Interviewer: The target is a bacterial protein-tyrosine-phosphatase, with this sequence: MKRVLFVCHGNICRSPMAACVLRHLAREKGVEEDALRIDSAATSADELGSPIYPPARRTLEAHGVASDAHRATRLTAKDYDRYDYLLGMDGYNIGNMGRILGKDPQGKVHRLLDFTHNPRDIDDPWYTDDFETTFRDVSEGCEALLAQMGF

The starting minibinder is: MSEYKIYEVKVLKYPKHNWYPIELLDKKGKKAIRLSMEVLEKYKDGSIKAEVSVAVFDEDTDEPPKAVSEEEAKKIIEKYKDKLAKELKKVL

Predicted structure:
Amino acid sequence: MKRVLFVCHGNICRSPMAACVLRHLAREKGVEEDALRIDSAATSADELGSPIYPPARRTLEAHGVASDAHRATRLTAKDYDRYDYLLGMDGYNIGNMGRILGKDPQGKVHRLLDFTHNPRDIDDPWYTDDFETTFRDVSEGCEALLAQMGF
Amino acid sequence: MSEYKIYEVKVLKYPKHNWYPIELLDKKGKKAIRLSMEVLEKYKDGSIKAEVSVAVFDEDTDEPPKAVSEEEAKKIIEKYKDKLAKELKKVL
């Protein structure tokens, strides 16, 4: 079993979108339910308890990607041992994850797009209002991540 | 949810978003219930069309917040409707 945690600031846009997309892509490839655990979390308390932000949810739906009963939750130091991949969306997420998780002796912490041939940040659609670009970026990263995990 | 004693209702407003987080706080100021509201329509008579989701926080605090059923969400909204209406009027 591979265990993946997507992380962003509020856990209402980028990280839950990435979780939904990875789950969708894994299903399309016939990945068994017990082969892959996928969750998401926030570096902040700003949106705890909120669902996927409705514009992000509608973008997923427009692409045929199922969304689930997500509620924003906080990243904790205990998550380091609960996951094999802890994946931020941008450099700010990586910095904040370092403050919460501490040292990364097993090299688990990455930006999602670091797995692609064009490593870069995923911009925050809360500020850009561009959920289509976010969807494309998380999809690109999730496809690369699946290949990295051997799926 | 009937186990929470709500002391304060707090509505957050974002200047450029139709997104209204609503925090129902206990006596110590901790989140007990979160309603998250997106305003879809504002009508000329002052009424609104909105989507509302509800989550509850565990009394022992370290558990993730939990979604509630639609039936339970309606009961929560009804139970606190006067406080919710009062606070929402300040921002809508």

Designer: Every structure and binding outcome here comes from computation, with no experimental measurement behind it.

Interviewer: Take Tyr14His/Trp19Phe/Arg34Gly/Pro65Gln. Loop residue Tyr14 and strand residue Trp19 both hydrogen-bond to target Glu47 and lie against Trp126. Arg34, on a strand, grips the target's 46–50 loop, and Pro65 touches target Gly49. Would the mutant hold on more firmly?

Designer: No, far less firmly, the prediction says. No reliable complex emerges. Shrinking several contact residues probably removes too much at once, but none can be singled out.

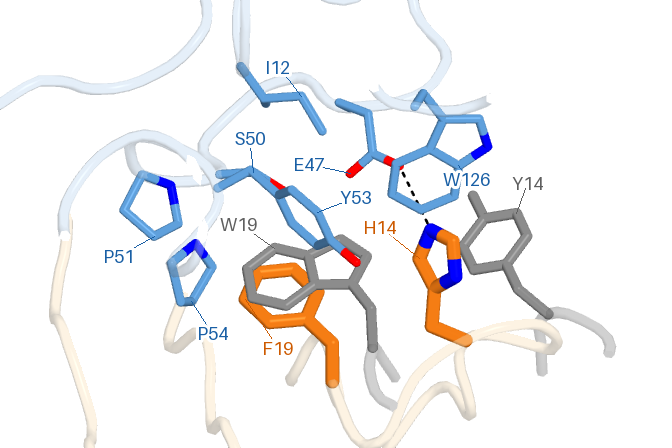
Binder Trp19Phe and Tyr14His near target Glu47 and Trp126, with old side chains gray, new ones orange and target residues blue. Only one of the repeated predictions is pictured each time, with dashes for its possible hydrogen bonds; the description keeps to bonds found in a majority of the models.

Interviewer: Would Tyr14Phe/Glu38Lys help or hurt? Tyr14 bonds to target Glu47, while Glu38, on a strand, rests on target Pro54 and forms a salt bridge with Arg58.

Designer: It is predicted to hurt badly, leaving the pose uncertain. Phenylalanine lacks tyrosine's hydroxyl, and lysine would put positive charge beside target Arg58. Either could be responsible.

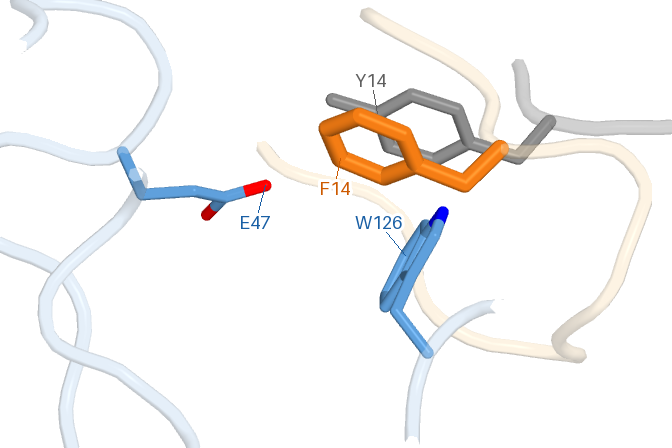
Binder Tyr14Phe, overlaid on the earlier pose, with target Glu47 and Trp126.

Interviewer: Would Arg34Gln/Ser36Tyr/Phe57His disrupt binding? Arg34 pairs with target Glu47, its strand neighbor Ser36 bonds to target Ser50, and loop residue Phe57 covers target Leu48.

Designer: Yes, predicted binding weakens. Tyr36 bonds to the backbone of target Leu48 and Ser50, but Gln34 and His57 find no lasting partner, and binder Trp19 and Ala55 lose contacts. The tyrosine's gains apparently fail to cover those losses, so the starting design remains the reference.

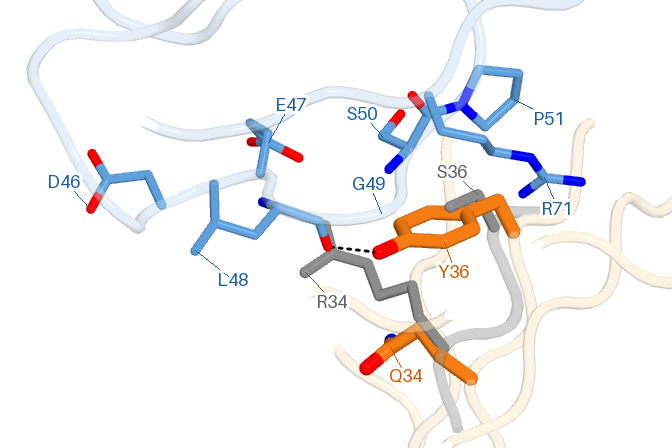
Binder Ser36Tyr and Arg34Gln beside target residues Asp46 through Pro51.

Interviewer: Consider His17Lys/Arg34Ala. His17, in a loop, lies on target Trp126 and bonds to its backbone. Arg34 bonds to target Asp46, Leu48 and Ser50 besides pairing with Glu47. Would the grip tighten?

Designer: Yes, the modelled grip is firmer, and this becomes the reference. Lys17 keeps the Trp126 contacts and adds a salt bridge to target Asp129. Ala34 only touches target Gly49, while binder Lys31 now bonds to the target's Leu48 backbone. The new charge pair may outweigh the arginine's loss, though the mutations aren't separated.

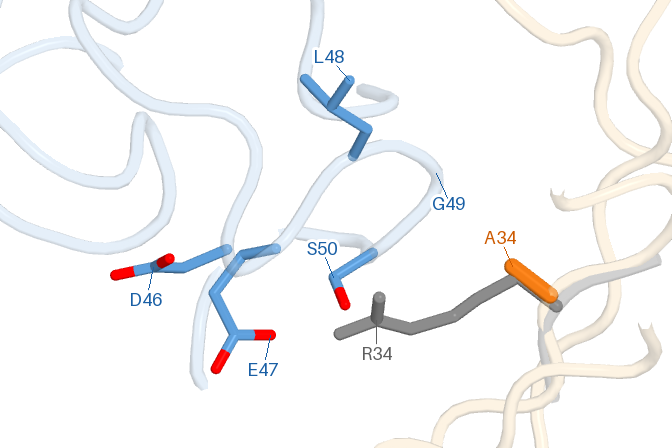
Binder Arg34Ala opposite target residues Asp46 through Ser50.

Interviewer: What about Asn18Asp/Trp19Glu/Phe57Tyr/Ala67Trp? Asn18 has no regular partner, Trp19 starts out across target Pro51, Tyr53, Pro54 and Trp126, Phe57 covers target Leu48 and Gly49, and loop residue Ala67 grazes target Arg71. Help or hurt?

Designer: Hurt, severely, in the prediction, with no dependable pose. One plausible cause is replacing a broad aromatic ring with an acid on a largely nonpolar patch near target Glu47.

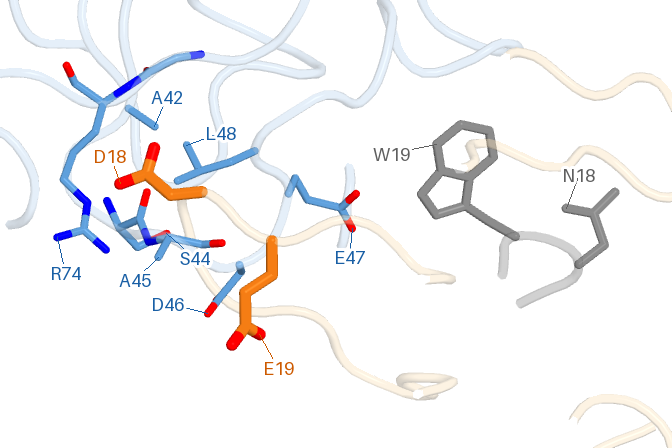
Binder Trp19Glu and Asn18Asp, overlaid on the earlier pose, with target residues including Asp46, Glu47 and Arg74.

Interviewer: Is Tyr14Glu/Glu51Ala disruptive? Tyr14 contacts target Glu47 and Trp126, and Glu51, on a strand, only brushes target Arg57.

Designer: Yes, computed binding drops. Glu14 still touches target Trp126 but loses the hydrogen bond, and Ala51 makes no lasting contact. An acid is probably a poor neighbor for target Glu47.

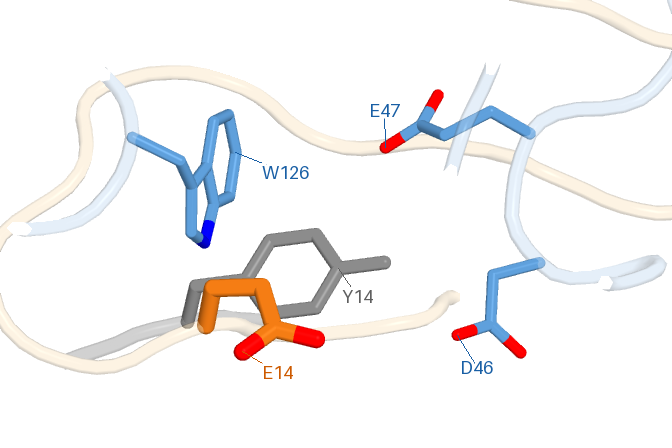
Binder Tyr14Glu with target Asp46, Glu47 and Trp126.

Interviewer: Would Lys31Glu/Glu51Lys/Val54Thr/Asp62Glu give a firmer hold? Loop residue Lys31 bonds to the target's Leu48 backbone, Glu51 and Val54 skim target Arg57 and Arg71 respectively, and Asp62 pairs with target Lys78.

Designer: No, the predicted hold is much weaker, without a trustworthy pose. Both charge reversals look unfavorable: Glu31 would face the acidic stretch around target Asp46, and Lys51 would approach target Arg57.

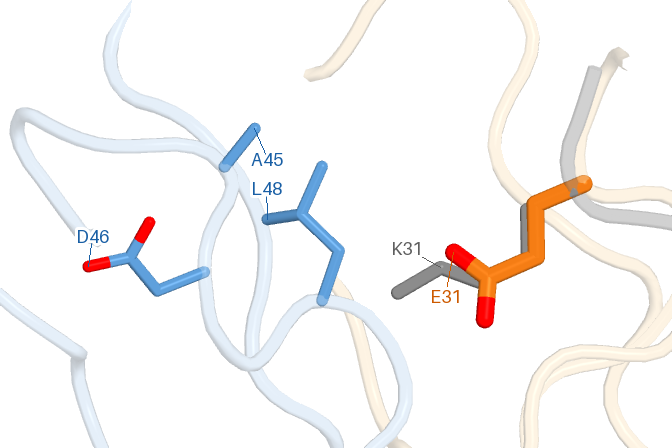
Binder Lys31Glu, overlaid on the earlier pose, with target Ala45, Asp46 and Leu48.

Interviewer: Lys31Met/Glu38Arg replaces that same backbone-bonding lysine and the glutamate paired with target Arg58. Does it help or hurt?

Designer: It hurts the computed interaction greatly. Met31 just grazes target Leu48. Arg38 lies on target Pro54 and Pro55 but brings its charge close to Arg58. Repulsion in place of attraction is a likely contributor, as with Lys38.

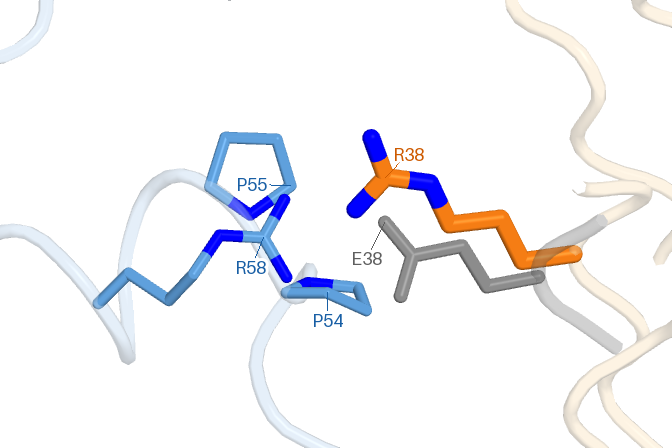
Binder Glu38Arg with target Pro54, Pro55 and Arg58.

Interviewer: Would Lys17Phe/Glu38Gln/Val54Arg upset binding? Lys17 and Glu38 pair with target Asp129 and Arg58 respectively, and strand residue Val54 lightly touches target Arg71.

Designer: Yes, predicted binding suffers heavily, and no pose is convincing. Neither phenylalanine nor glutamine can form a salt bridge, and Arg54 might also repel target Arg71.

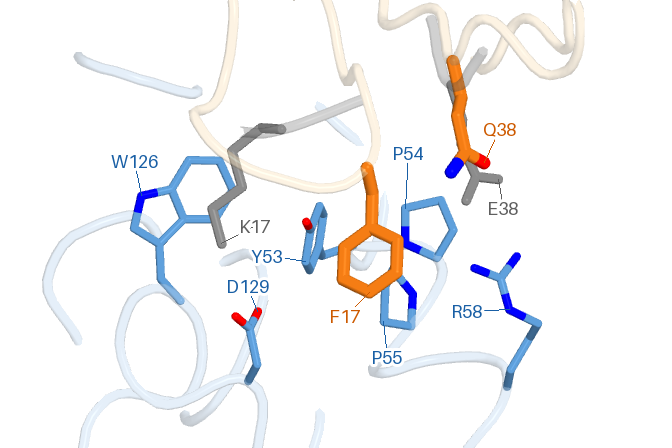
Binder Lys17Phe and Glu38Gln, overlaid on the earlier pose, with target residues including Arg58, Trp126 and Asp129.

Interviewer: Glu23Tyr/Ala34Arg/Ser53Gln changes strand positions. Glu23 has no lasting contact, Ala34 touches target Gly49, and Ser53 touches target Pro51. Would the binder hold more firmly?

Designer: Yes, more firmly by prediction, making this the reference. Tyr23 bonds to the target's Leu48 backbone, Arg34 again pairs with target Glu47 and bonds to Ser50, and Gln53 stays on target Pro51. Binder Lys31 and Ser36 lose hydrogen bonds, while Val54's backbone gains one to target Arg71. Longer side chains probably engage this target loop more fully, though the credit is shared.

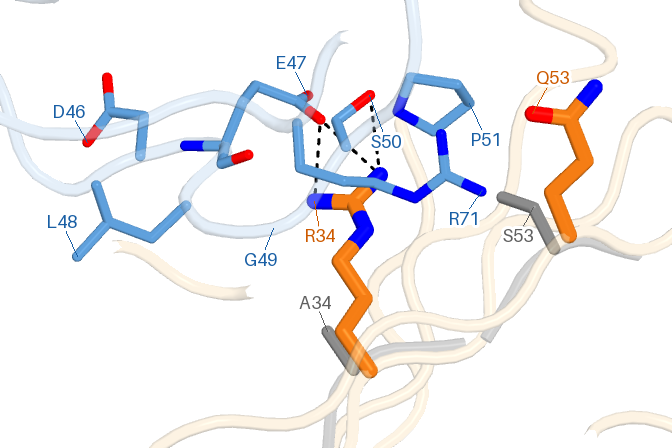
Binder Ala34Arg and Ser53Gln with target Asp46 through Pro51, and Arg71.

Interviewer: And Lys17His/Tyr23Trp/Ala55Gly/Phe57Tyr? Lys17 pairs with target Asp129, Tyr23 and Phe57 contact target Leu48, and strand residue Ala55 sits against target Gly49 and Arg71. Help or hurt?

Designer: A large predicted loss. His17 bonds to target Tyr53 but gives up the salt bridge, Trp23 loses the backbone bond, and Gly55 loses its packing. Tyr57 still covers target Leu48, so the other mutations seem likelier causes.

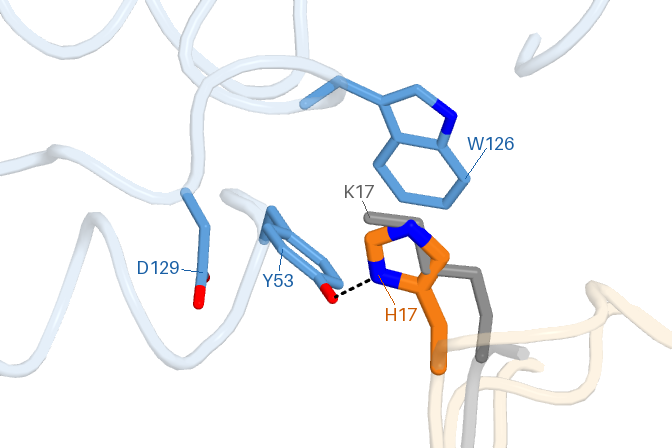
Binder Lys17His with target Tyr53, Trp126 and Asp129.

Interviewer: Would Tyr14Asn/Glu51Tyr/Pro65Trp/Ala67Tyr disturb binding? Tyr14 bonds to target Glu47, and Glu51 now pairs with target Arg57. In a binder loop, Pro65 meets target Gly49 and Thr73, and Ala67 meets target Arg71.

Designer: Yes, the modelled binding is far poorer, with no settled pose. Large rings may not fit where proline and alanine sit, and the other mutations could cost polar contacts.

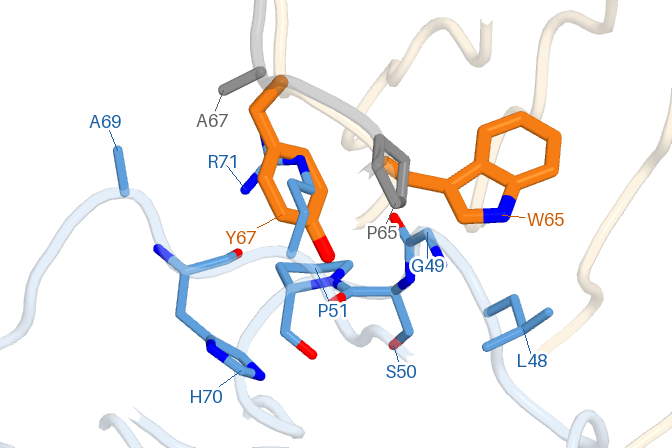
Binder Pro65Trp and Ala67Tyr, overlaid on the earlier pose, with target residues including Gly49 and Arg71.

Interviewer: Would Lys17Arg/Glu51Arg/Gln53Arg/Ala67Leu strengthen the hold? The old residues contact target Asp129, Arg57, Pro51 and Arg71, respectively.

Designer: No, it is expected to be much weaker, and the pose is unreliable. Arg17 preserves its position's charge, but Arg51 and Arg53 add positive charge near target Arg57 and Arg71, which may be the greater problem.

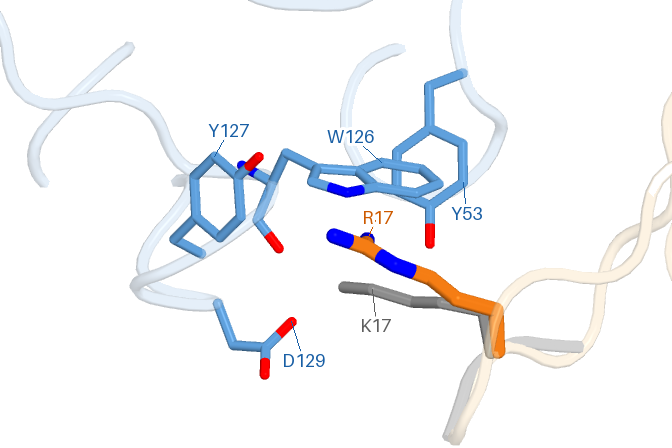
Binder Lys17Arg, overlaid on the earlier pose, with target Tyr53, Trp126, Tyr127 and Asp129.

Interviewer: Does Arg34Ile/Ala67Tyr help or hurt? Arg34 bonds to target Glu47 and Ser50, and Ala67 lies against target Arg71.

Designer: It hurts sharply in the prediction, which finds no credible pose. Since alanine was tolerated at 34, the missing arginine is probably only part of it. Isoleucine's branching or tyrosine's bulk may fit poorly.

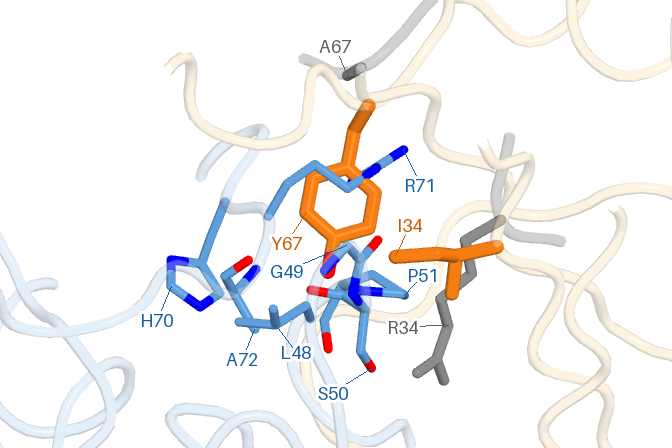
Binder Arg34Ile and Ala67Tyr, overlaid on the earlier pose, with target residues including Gly49, Ser50 and Arg71.

Interviewer: Would Asn18Leu/Pro21Ala/Glu38Met/Glu51Asp disrupt things? Asn18 has no regular partner, strand residue Pro21 skims target Glu47, and the glutamates pair with target Arg58 and Arg57.

Designer: Yes, predicted binding falls steeply, and the placement is uncertain. Methionine cannot form the salt bridge to target Arg58, a suspect shared with every other replacement of Glu38. Losing Pro21 might also alter the binder's shape.

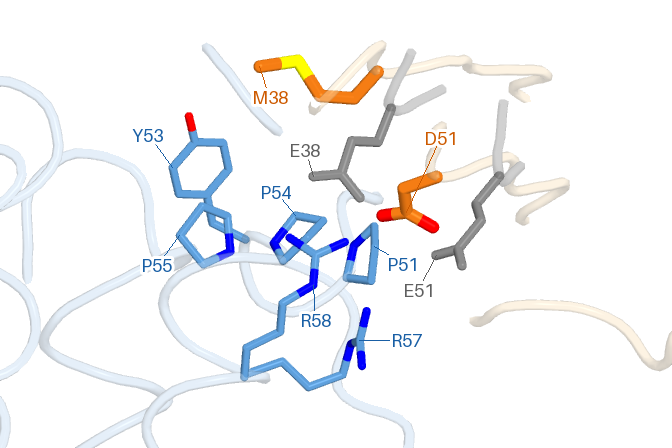
Binder Glu38Met and Glu51Asp, overlaid on the earlier pose, with target residues including Pro54, Arg57 and Arg58.

Interviewer: With Tyr14Glu/Lys17Tyr/Glu51Val/Gln53Phe, would the binder cling more tightly? The old residues contact target Glu47, Asp129, Arg57 and Pro51, respectively, and Tyr14 and Lys17 also lie on Trp126.

Designer: No, far less tightly, as modelled. Tyr17 bonds to target Asp129 and reaches Tyr53, Pro55 and Phe131, while Phe53 touches target Pro51 and Arg71. But Glu14 and Val51 lose contact, and Trp19 leaves target Trp126. Binder Lys13 and Lys16 move in there, suggesting a rearranged loop that compensates poorly.

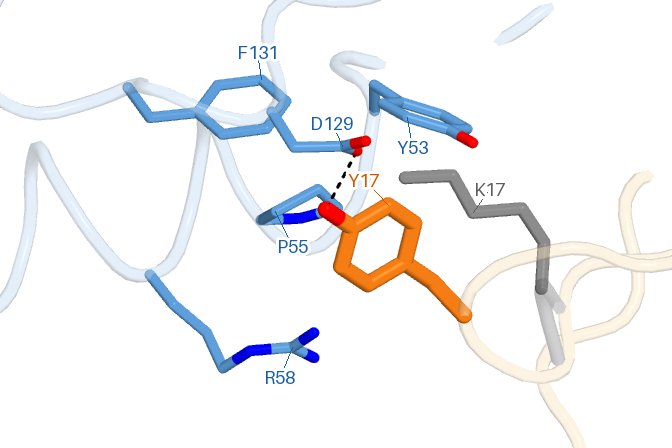
Binder Lys17Tyr, with the old binder overlaid on the new pose, near target Tyr53, Asp129 and Phe131.

Interviewer: Would Arg34Gln/Pro64Arg help or hurt? Arg34 pairs with target Glu47, and loop residue Pro64 touches target Thr73.

Designer: Neither, really. Predicted binding is about the same, and the reference stays. Gln34 loses the salt bridge but keeps target Gly49 and Ser50, Arg64 still touches target Thr73, and binder Ser36 regains its bond to target Ser50. Those contacts may make the charge at 34 dispensable.

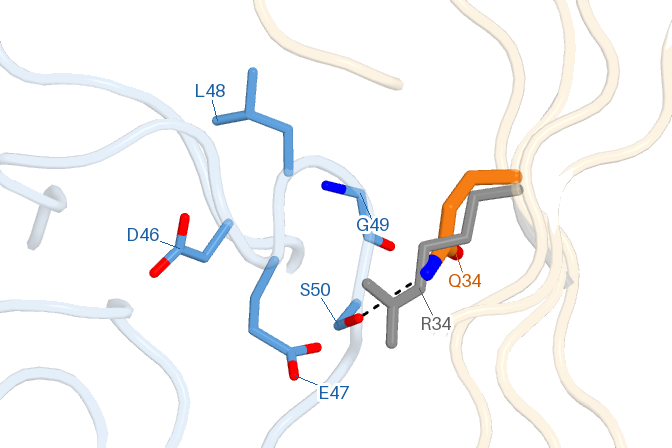
Binder Arg34Gln opposite target residues Asp46 through Ser50.

Interviewer: Would Tyr4Ile/Tyr7Glu/Lys31Arg/Leu35Ile disrupt binding? Positions 4 and 31 are in loops, 7 and 35 on strands, and none now has a lasting target contact.

Designer: No, predicted binding improves, and this becomes the reference. Arg31 bonds to the target's Ala45 backbone and lies against Leu48. Binder Pro65 adds target Leu48 and Ala72, although Glu51 loses its salt bridge and Val54 its hydrogen bond. Arginine's reach is a plausible explanation, but the other mutations, still without contacts, could act through the fold.

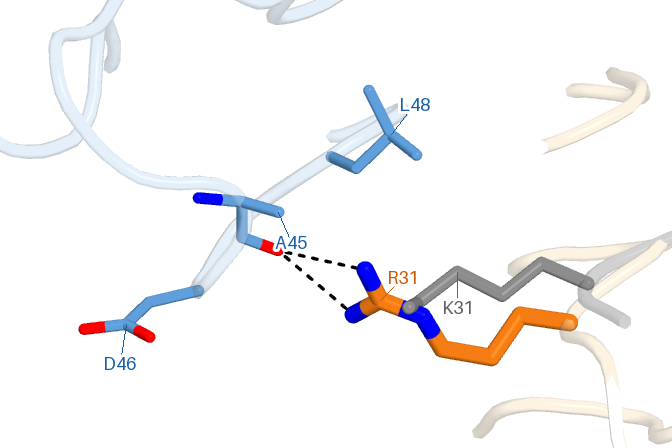
Binder Lys31Arg with target Ala45, Asp46 and Leu48.

Interviewer: Which design is best overall?

Designer: That one, with a confidently modelled interface and far better predicted binding than the start. It carries Tyr4Ile/Tyr7Glu/His17Lys/Glu23Tyr/Lys31Arg/Leu35Ile/Ser53Gln, with Arg34 restored. Its sequence is: MSEIKIEEVKVLKYPKKNWYPIYLLDKKGKRAIRISMEVLEKYKDGSIKAEVQVAVFDEDTDEPPKAVSEEEAKKIIEKYKDKLAKELKKVL

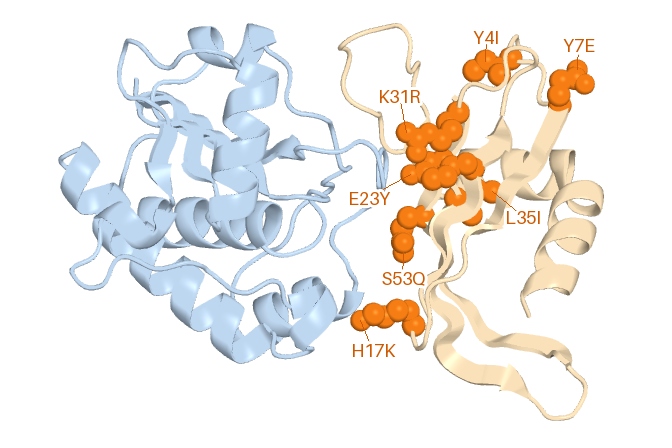
The final complex, with the target pale blue, the binder pale orange and side chains that differ from the start as orange spheres.

Interviewer: What does this target want from a binder?

Designer: Mutations came in groups, so single positions are judged by inference. The predictions favor aromatic Tyr14 and Trp19 around target Trp126, with the tyrosine bonding to target Glu47 and the tryptophan covering target Pro51, Tyr53 and Pro54. They also favor complementary charges: Lys17 for target Asp129 and Glu38 for target Arg58.

Along the target's 45–50 loop, they favor side chains that donate hydrogen bonds to its backbone, namely Tyr23, Arg31 and Arg34, although 34 tolerates alanine or glutamine in some settings. Phe57 covers target Leu48, and compact Ala55, Pro65 and Ala67 fit near target Gly49 and Arg71.

The predictions argue against acids at binder positions 14, 19 and 31, positive charge at 38 and 51, and bulky replacements at 65 and 67.